# A nanobody against a CHRD domain protein from Hortaea werneckii

A cysteine in a target strand anchors the description of this site: the nanobody's CDR3 both rests against it and hydrogen bonds to its backbone. The target is a CHRD domain-containing protein from Hortaea werneckii, possibly just one domain of it. All structures and binding effects described here are computed, and none is measured.

Target sequence: MQGAKGFYEYGINSKEDYICWNIVLENFRGDYQSPADTATHIHEAPKGKSGPPRLAFPNPVPVGDGKKRISIGCMMGPFETGVISNGQDTAAGFKVKQIEDNPSAFFTDVHSSLAVPGAVRGQLS

Starting nanobody: QVQLQESGGGLVQAGGSLRLSCAASGSISNIAMMDWDRQAPGKQRELVATIFSSGGTYYADSVKGRFTISRDNAKNTVYLQMNSLKPEDTAVYYCNAYVPVRGKPAPSYWGQGTQVTVSS

The two are predicted to dock like this:
């Protein structure tokens, strides 16, 4: 999506299997649209590739003058995305330690009706 | 249950400084993240700064370089050092804490807020 930008910050505790997030979008347009429980995800995929969602976060909501949207929170596993692949939720068996061990294998995106593959995308490393 | 108490607000002239404190009590062992938000009259609440239990921080663009969030783990207290204050920083400042829960986004715990007023 042209002009849309995202900032992503995460705090991971692999011992307790929790993740905290701060996701800030600018100039996001369209509706959130995804087959998952929400449209805001971390996916497992190499840079430039697609892959399954492993985490689904609450969608960012407008703040201030409405130019920015923010999603901020914490969540502890077991996780679910609402997407079923091979008979199981794509989050089944996923642990946040996997991100800690290999952050370059994961990316954040936010899906929009105007840019379905991901309106805003950023690799975790 | 987590209880949060903000303090340190007040009236200050533009260019001045204030230090806000947020003391946490109750069932605090699992607080994973804390933030400061603010709300000016007639405006929606705005995220100001975040500190993760790991020490990572985030700042809104409007305060970056002027505000610093920090934590004293021994006192279970988070601070917001506010320097170079401007009239547009006038707001009620709220502290917020997050305790992870299994399988769903954590509920937020909020303090009652502390007023900061910056006069020109």
């Amino acid at each position: 999506m042209q002009g849309a930008k995202g900032f992503y910050e995460y705090g991971i505790n692999s011992k307790e299997d929790y993740i905290c997030w701060n996701i800030v979008l600018e100039n996001f347009r369209g509706d959130y649209q995804s087959p998952a429980d929400t449209a805001t995800h971390i996916h497992e995929a190499p840079k430039g590739k697609s892959g399954p969602p492993r985490l689904a976060f609450p969608n960012p909501v407008p703040v201030g003058d409405g130019k920015k949207r923010i999603s901020i929170g914490c969540m502890m596993g077991p996780f679910e995305t609402g997407v079923i692949s091979n008979g199981q939720d794509t989050a089944a068996g996923f642990k946040v330690k996997q991100i800690e061990d290999n952050p370059s294998a994961f990316f954040t995106d936010v899906h929009s009706s105007l840019a379905v593959p991901g309106a805003v995308r950023g690799q975790l490393s | 249950q987590v209880q949060l108490q903000e303090s340190g607000g007040g009236l200050v002239q533009a260019g001045g400084s204030l230090r806000l404190s947020c003391a946490a009590s109750g069932s605090i062992s699992n607080i994973a993240m804390m933030d400061w938000d603010r709300q000016a009259p007639g405006k929606q609440r705005e995220l100001v700064a975040t500190i993760f239990s790991s020490g990572g921080t985030y700042y809104a663009d409007s305060v970056k370089g002027r505000f610093t969030i920090s934590r004293d783990n021994a006192k279970n207290t988070v601070y917001l050092q506010m320097n170079s204050l401007k009239p547009e920083d006038t707001a009620v400042y709220y502290c917020n804490a997050y305790v992870p829960v299994r399988g769903k986004p954590a509920p937020s715990y909020w303090g009652q807020g502390t007023q900061v007023t910056v006069s020109s």

Residues are numbered sequentially along each chain, without an antibody numbering scheme. That cysteine is the target's C74, in a stretch running from I72 to M76. Binder CDR1 reaches target Y18 and C20, while CDR2 covers target E9 to G11 and N22. Each candidate is built from the current lead, initially the starting nanobody, and compared with it.

## CDR3 and the neighbouring CDR2 face

With P100I and G103R in CDR3, the first candidate is less likely to bind, by the model. Isoleucine keeps proline's contacts with target Y18, C74 and M76, and arginine adds target P78. However, binder V101 loses its backbone hydrogen bond to target M76. Proline's rigidity and glycine's freedom may help shape this loop.

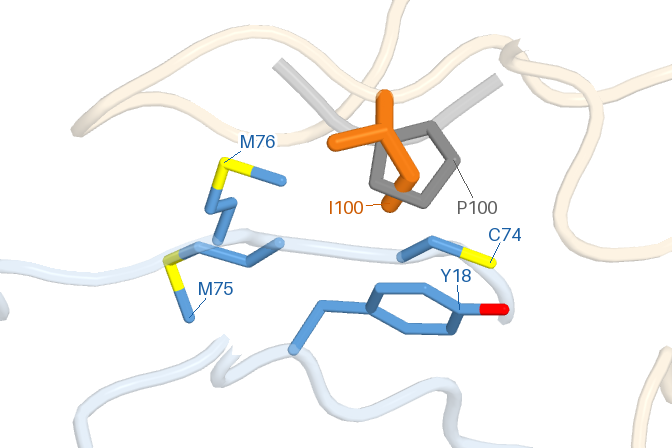
P100I beside target Y18, C74, M75 and M76, with the old side chain gray, the new one orange and target residues blue. Only one of the repeated predictions is pictured each time, with dashes for its possible hydrogen bonds; a bond that most other predictions lack is treated as absent in the text.

Y98G and R102Y, also in CDR3, make binding much less likely in the model, which cannot place the nanobody reliably. Binder Y98 lies across target I72, G73 and C74, and glycine has no side chain to cover them. Binder R102 only brushes the target's M76 to P78, but its replacement removes a positive charge. Either change could be responsible.

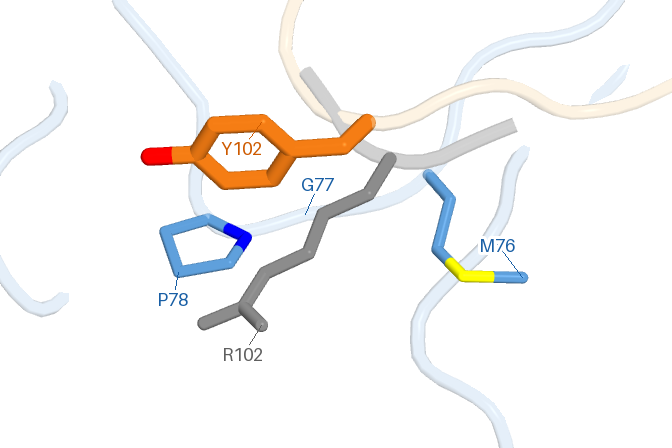
R102Y with target M76, G77 and P78.

The CDR2 pair F52S and Y58M lowers the predicted likelihood of binding. The binder's phenylalanine covers target E9, Y10, G11 and C20, whereas serine makes no lasting contact. Methionine retains tyrosine's contact with target N22 but lets go of V24. Target G11 has no side chain, so it plausibly leaves a flat spot suited to a ring.

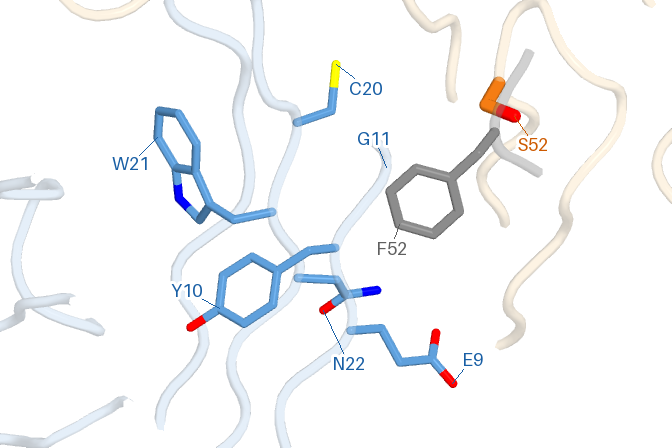
F52S with target E9, Y10, G11, C20, W21 and N22.

A candidate carrying R102L, K104Y and A106W is far less likely to bind, by the model, and has no dependable placement. Binder A106 sits against target C74 with a backbone hydrogen bond, where tryptophan may not fit. The other substitutions remove positive charges that only graze the target, so crowding is just one possible cause.

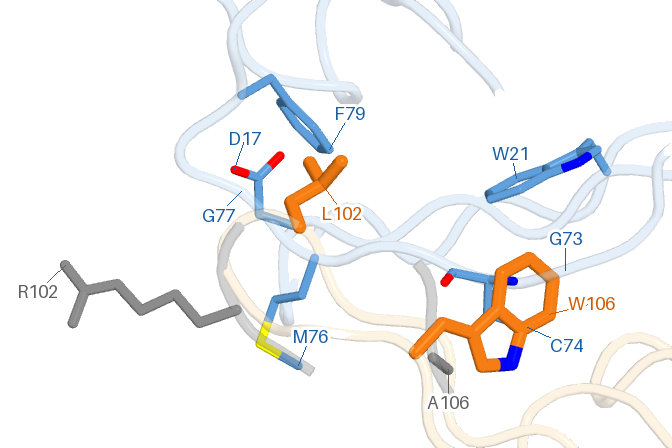
A106W and R102L, laid onto the earlier design's pose, near target W21, G73, C74 and M76.

V101H with A106N leaves the modelled chance of binding about the same. Binder residues 101 and 106 lose their backbone hydrogen bonds to target M76 and C74, respectively, and keep only glancing contact. The contacts do not explain why this costs so little. The starting nanobody remains the current lead.

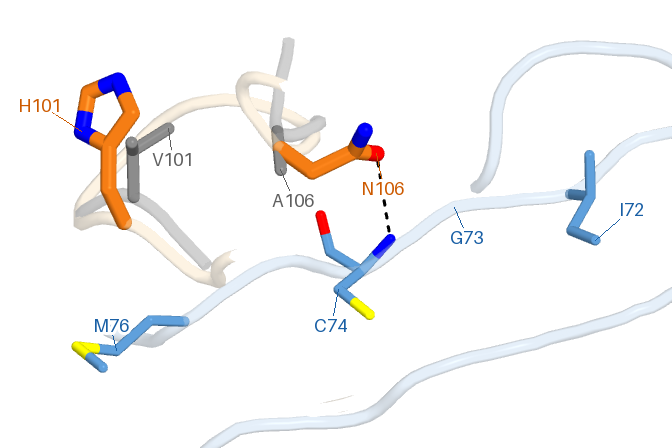
A106N and V101H with target I72, G73, C74 and M76.

## CDR1 and the central strands

Combining A32G in CDR1 with Y98F and A106G gives a candidate that is more likely to bind, by the model. Binder G32 draws back from target Y18, while F98 covers target I72 to C74 without tyrosine's hydroxyl. Binder G106 keeps the backbone bond to target C74, and P100 gains target M75, although framework L47 leaves target I70 and I72. Trimming these side chains may let CDR3 settle more comfortably. All three substitutions pass into the current lead.

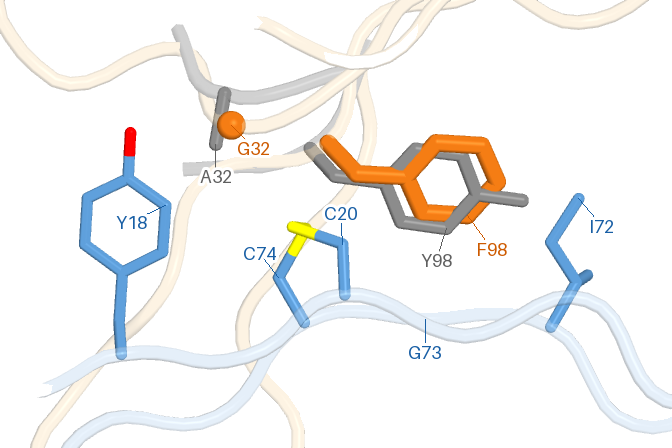
Y98F and A32G with target Y18, C20 and I72 to C74.

The model rates G32A plus M33I as less likely to bind. Alanine regains target Y18, and isoleucine reaches the same residues as methionine, target C20 and I72 to C74. Elsewhere, binder S53 loses its hydrogen bond to target Y18, F98 loses target C74, and P100 loses target M75. Added or branched bulk in CDR1 may displace the neighbouring loops.

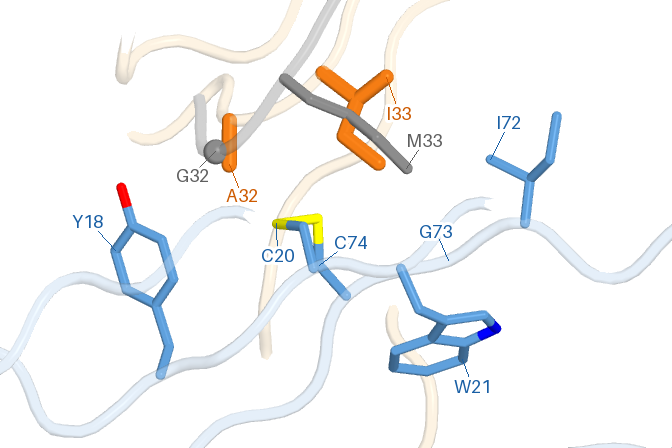
M33I and G32A with target Y18, C20, W21 and I72 to C74.

Predicted binding becomes much less likely with F52R and R102M, and no trustworthy complex emerges. In the current lead, binder F52 spans target E9 to G11, C20 and W21, while R102 rests on target M76. Arginine probably covers the former patch poorly despite the nearby glutamate, and methionine removes the charge at binder position 102.

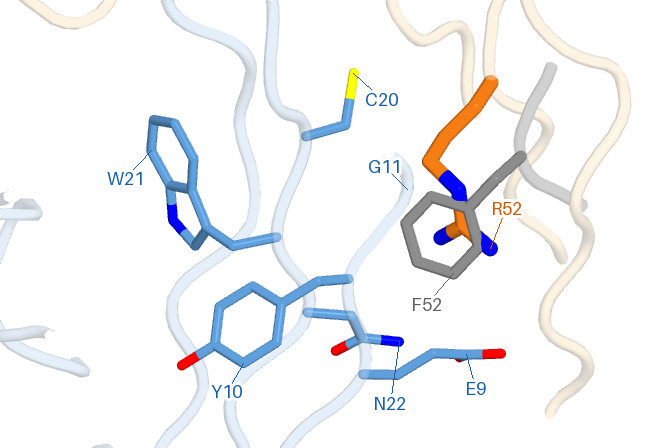
F52R with target E9 to G11 and C20 to N22.

F98E, V101E and P105R together are about as likely to bind as the current lead, by the model. Binder E98 keeps target I72 and G73 but loses C74, and E101 preserves the backbone bond to target M76. Binder R105 retains proline's contacts with target W21 and P58, adds G73, and hydrogen bonds to the backbone of target I72. Gains and losses may cancel, and the candidate is not adopted.

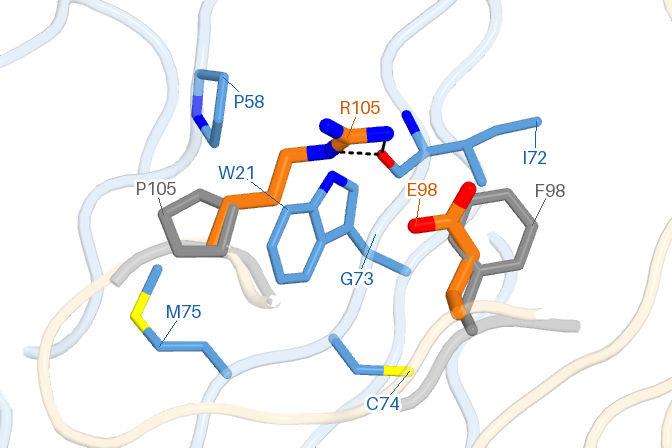
P105R and F98E with target W21, P58 and I72 to M75.

G32V and M33R reduce the modelled chance of binding. Valine presses against target Y18, C20 and C74, and arginine hydrogen bonds to target N22 and the backbones of W21 and G73. Meanwhile, binder F52 loses target E9, Y10 and W21. The new bonds may not repay the cost of enclosing a charge and disturbing that ring.

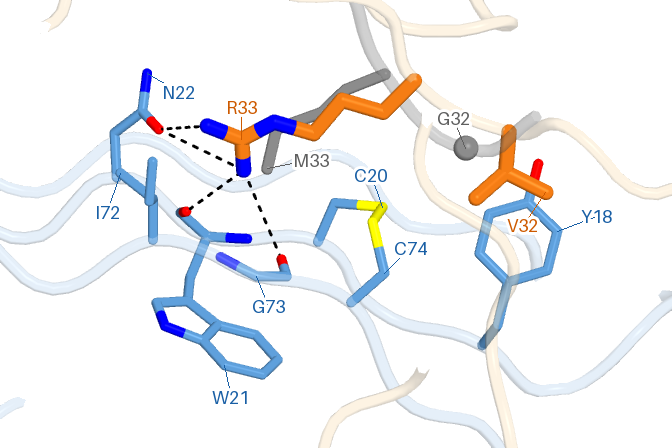
M33R and G32V with target Y18, C20 to N22 and I72 to C74.

## Across the loops

With T57V in CDR2 and P100Q and P105E in CDR3, the candidate is far less likely to bind, by the model. Binder Q100 holds none of proline's contacts with target Y18 and C74 to M76. Binder E105 leaves target W21 and P58 to skim Y10 to I12, and the faint contact of binder residue 57 moves from target E9 to I72. This suggests a rearranged pose, perhaps because polar residues replace both prolines on largely nonpolar surfaces.

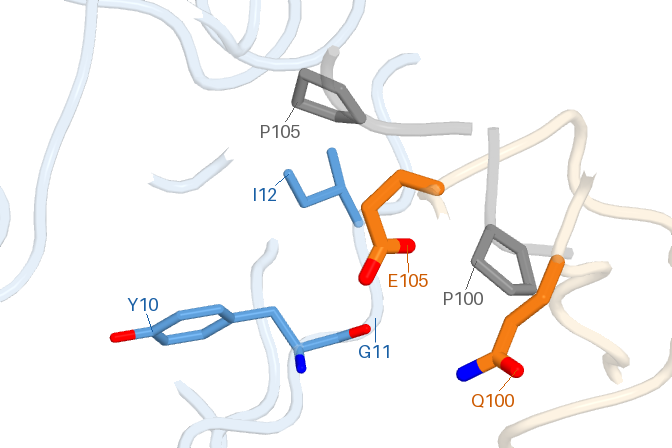
P105E and P100Q near target Y10, G11 and I12, with the old binder laid onto the new pose.

M34T in CDR1 and F98I raise the predicted likelihood of binding. Binder residue 34 has no persistent target contact before or after, so any effect there is probably indirect. Binder I98 keeps target G73 and C74 while giving up I72. A compact nonpolar side chain may suit this stretch of strand, although the contacts do not explain the gain. Both substitutions join the current lead.

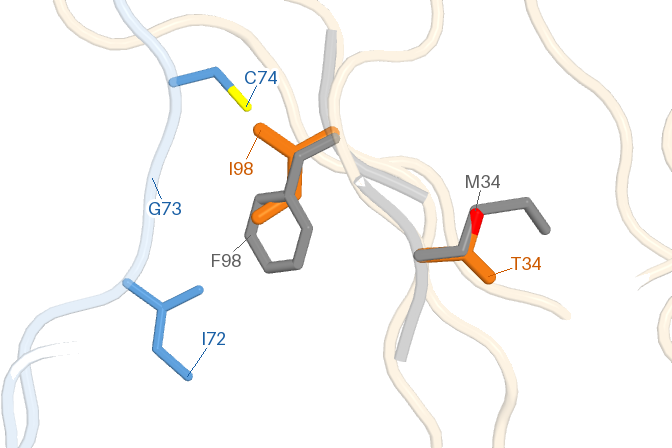
F98I and M34T with target I72, G73 and C74.

The model sees little change in the chance of binding from S53Y, T57D and Y58T, all in CDR2. Binder Y53 replaces serine's hydrogen bond to target Y18 with a light touch, and D57 loses a marginal contact with target E9. Binder T58 shifts from target N22 to E9, while I98 gains target I72. This edge appears tolerant, and the current lead stands.

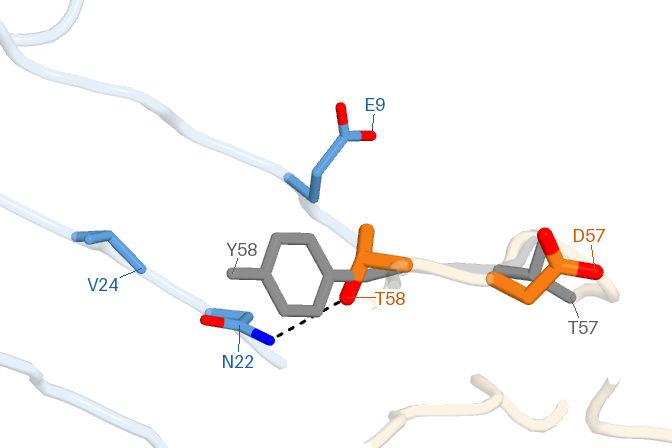
Y58T and T57D with target E9, N22 and V24.

Restoring two original residues through I98Y and G106A makes binding less likely, by the model. Tyrosine adds target I72, and alanine adds contact with target C74 while keeping the backbone bond. Yet binder P100 loses target M75, the contact it gained when these positions were first trimmed. Extra bulk here may hold the rest of CDR3 slightly away.

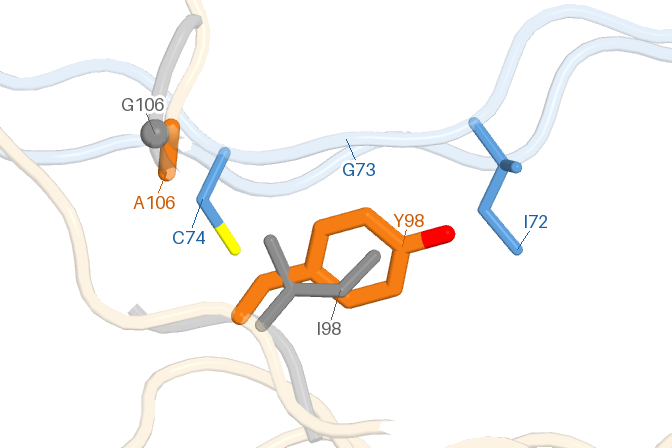
I98Y and G106A with target I72, G73 and C74.

G32D with M33P sharply lowers the predicted chance of binding. Aspartate contacts target C20 and hydrogen bonds to target Y18, but binder S53 loses its own bond to that tyrosine. Proline keeps only target C20, abandoning methionine's reach to I72 through C74. Binder I98 also loses target C74, and framework Q44 loses a hydrogen bond to the backbone of target G64. Proline seems too short to bridge the strands.

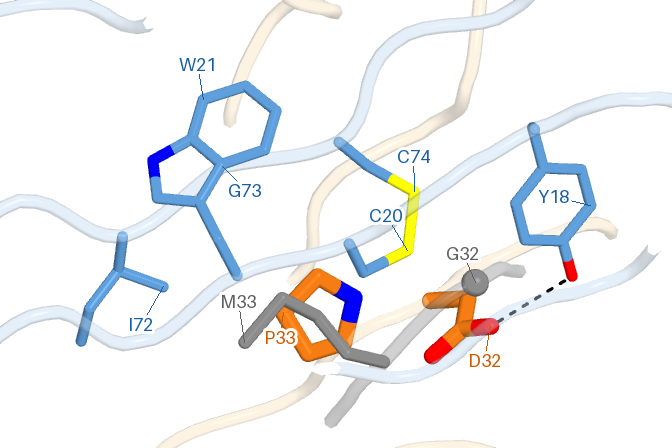
M33P and G32D with target Y18, C20, W21 and I72 to C74.

## CDR2 together with CDR3

The candidate with F52N and G106I is much less likely to bind, by the model, and its position on the target is unresolved. Asparagine probably cannot replace the ring's broad contact with target E9 to G11, C20 and W21. Isoleucine puts a branched side chain where the binder's backbone meets target C74, which could obstruct that approach.

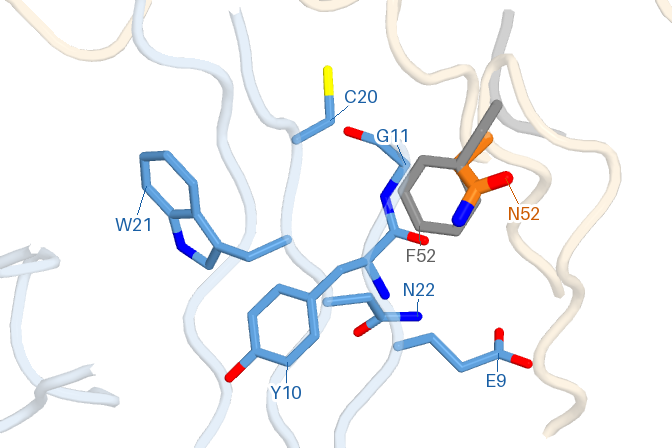
F52N with target E9 to G11 and C20 to N22.

For F52Y, I98S and G106S, the model again finds binding less likely. Binder Y52 hydrogen bonds to target E9 but loses W21. Binder S98 still meets target G73 and C74, and S106 adds a hydrogen bond to the backbone of target C74. Binder M33, however, loses target I72 and C74 while gaining W21. The new hydroxyls must shed water to bind, and their bonds may not offset the lost nonpolar contact.

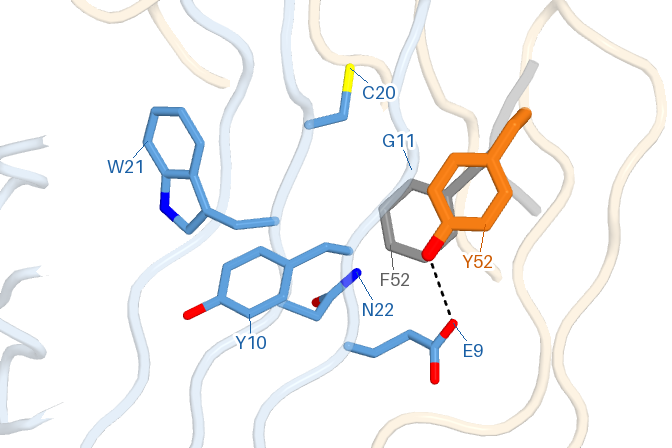
F52Y with target E9 to G11 and C20 to N22.

Y58V and R102K yield a candidate more likely to bind, by the model. Valine keeps tyrosine's contact with target N22 and adds E9. Lysine rests on target M76 as arginine does, preserving the positive charge. Target I72 gains contact with binder I98 and loses it with M33. Valine's compact fit may help, but the two effects cannot be separated. Both substitutions are kept.

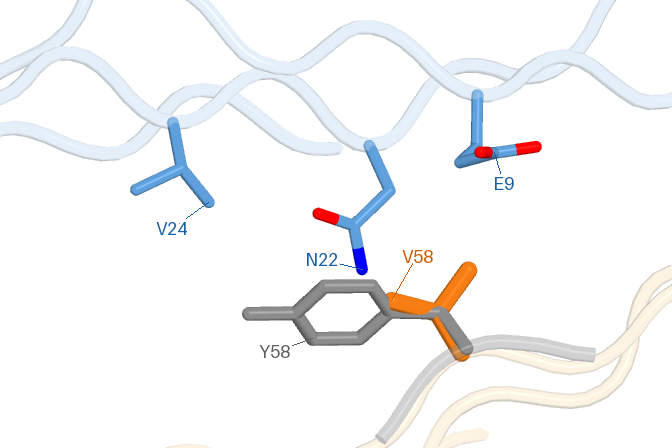
Y58V with target E9, N22 and V24.

## The resulting interface

This last candidate is the best overall, carrying A32G, M34T, Y58V, Y98I, R102K and A106G. By the model, it is far more likely to bind than the starting nanobody, and its interface is predicted with confidence.

Final nanobody: QVQLQESGGGLVQAGGSLRLSCAASGSISNIGMTDWDRQAPGKQRELVATIFSSGGTVYADSVKGRFTISRDNAKNTVYLQMNSLKPEDTAVYYCNAIVPVKGKPGPSYWGQGTQVTVSS

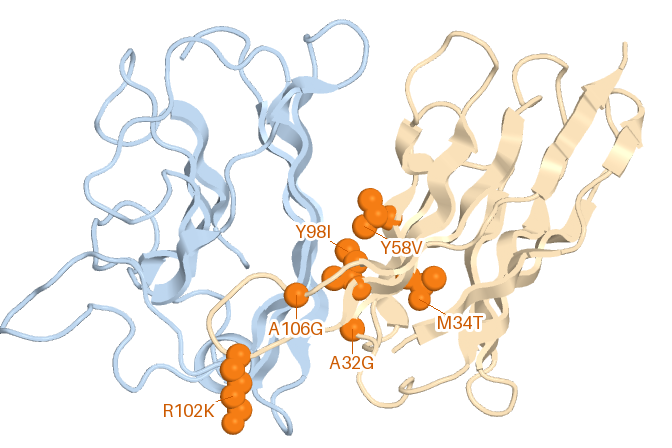
The final complex, with the target pale blue, the binder pale orange and side chains that differ from the start as orange spheres.

Every candidate changes several residues at once, so preferences at individual positions are inferences. The predictions favor nonpolar cover across the target's strands: binder F52 over target G11 and its neighbours, M33 between target C20 and C74, I98 along target I72 to C74, and P100 between target Y18 and M76. They also favor glycine at binder positions 32 and 106, with the CDR3 backbone hydrogen bonded to target C74 and M76.

At the edges, the predictions favor valine at binder position 58 and a positive residue at 102, where every candidate with an uncharged replacement lacks a reliable pose. Binder positions 53 and 101 appear more forgiving, and 105 accommodates proline or arginine against target W21 and P58. The changes to avoid are replacing binder F52, M33 or P100, enlarging residue 32, placing a bulky hydrophobic side chain at 106, and trading nonpolar cover for extra hydrogen bonds.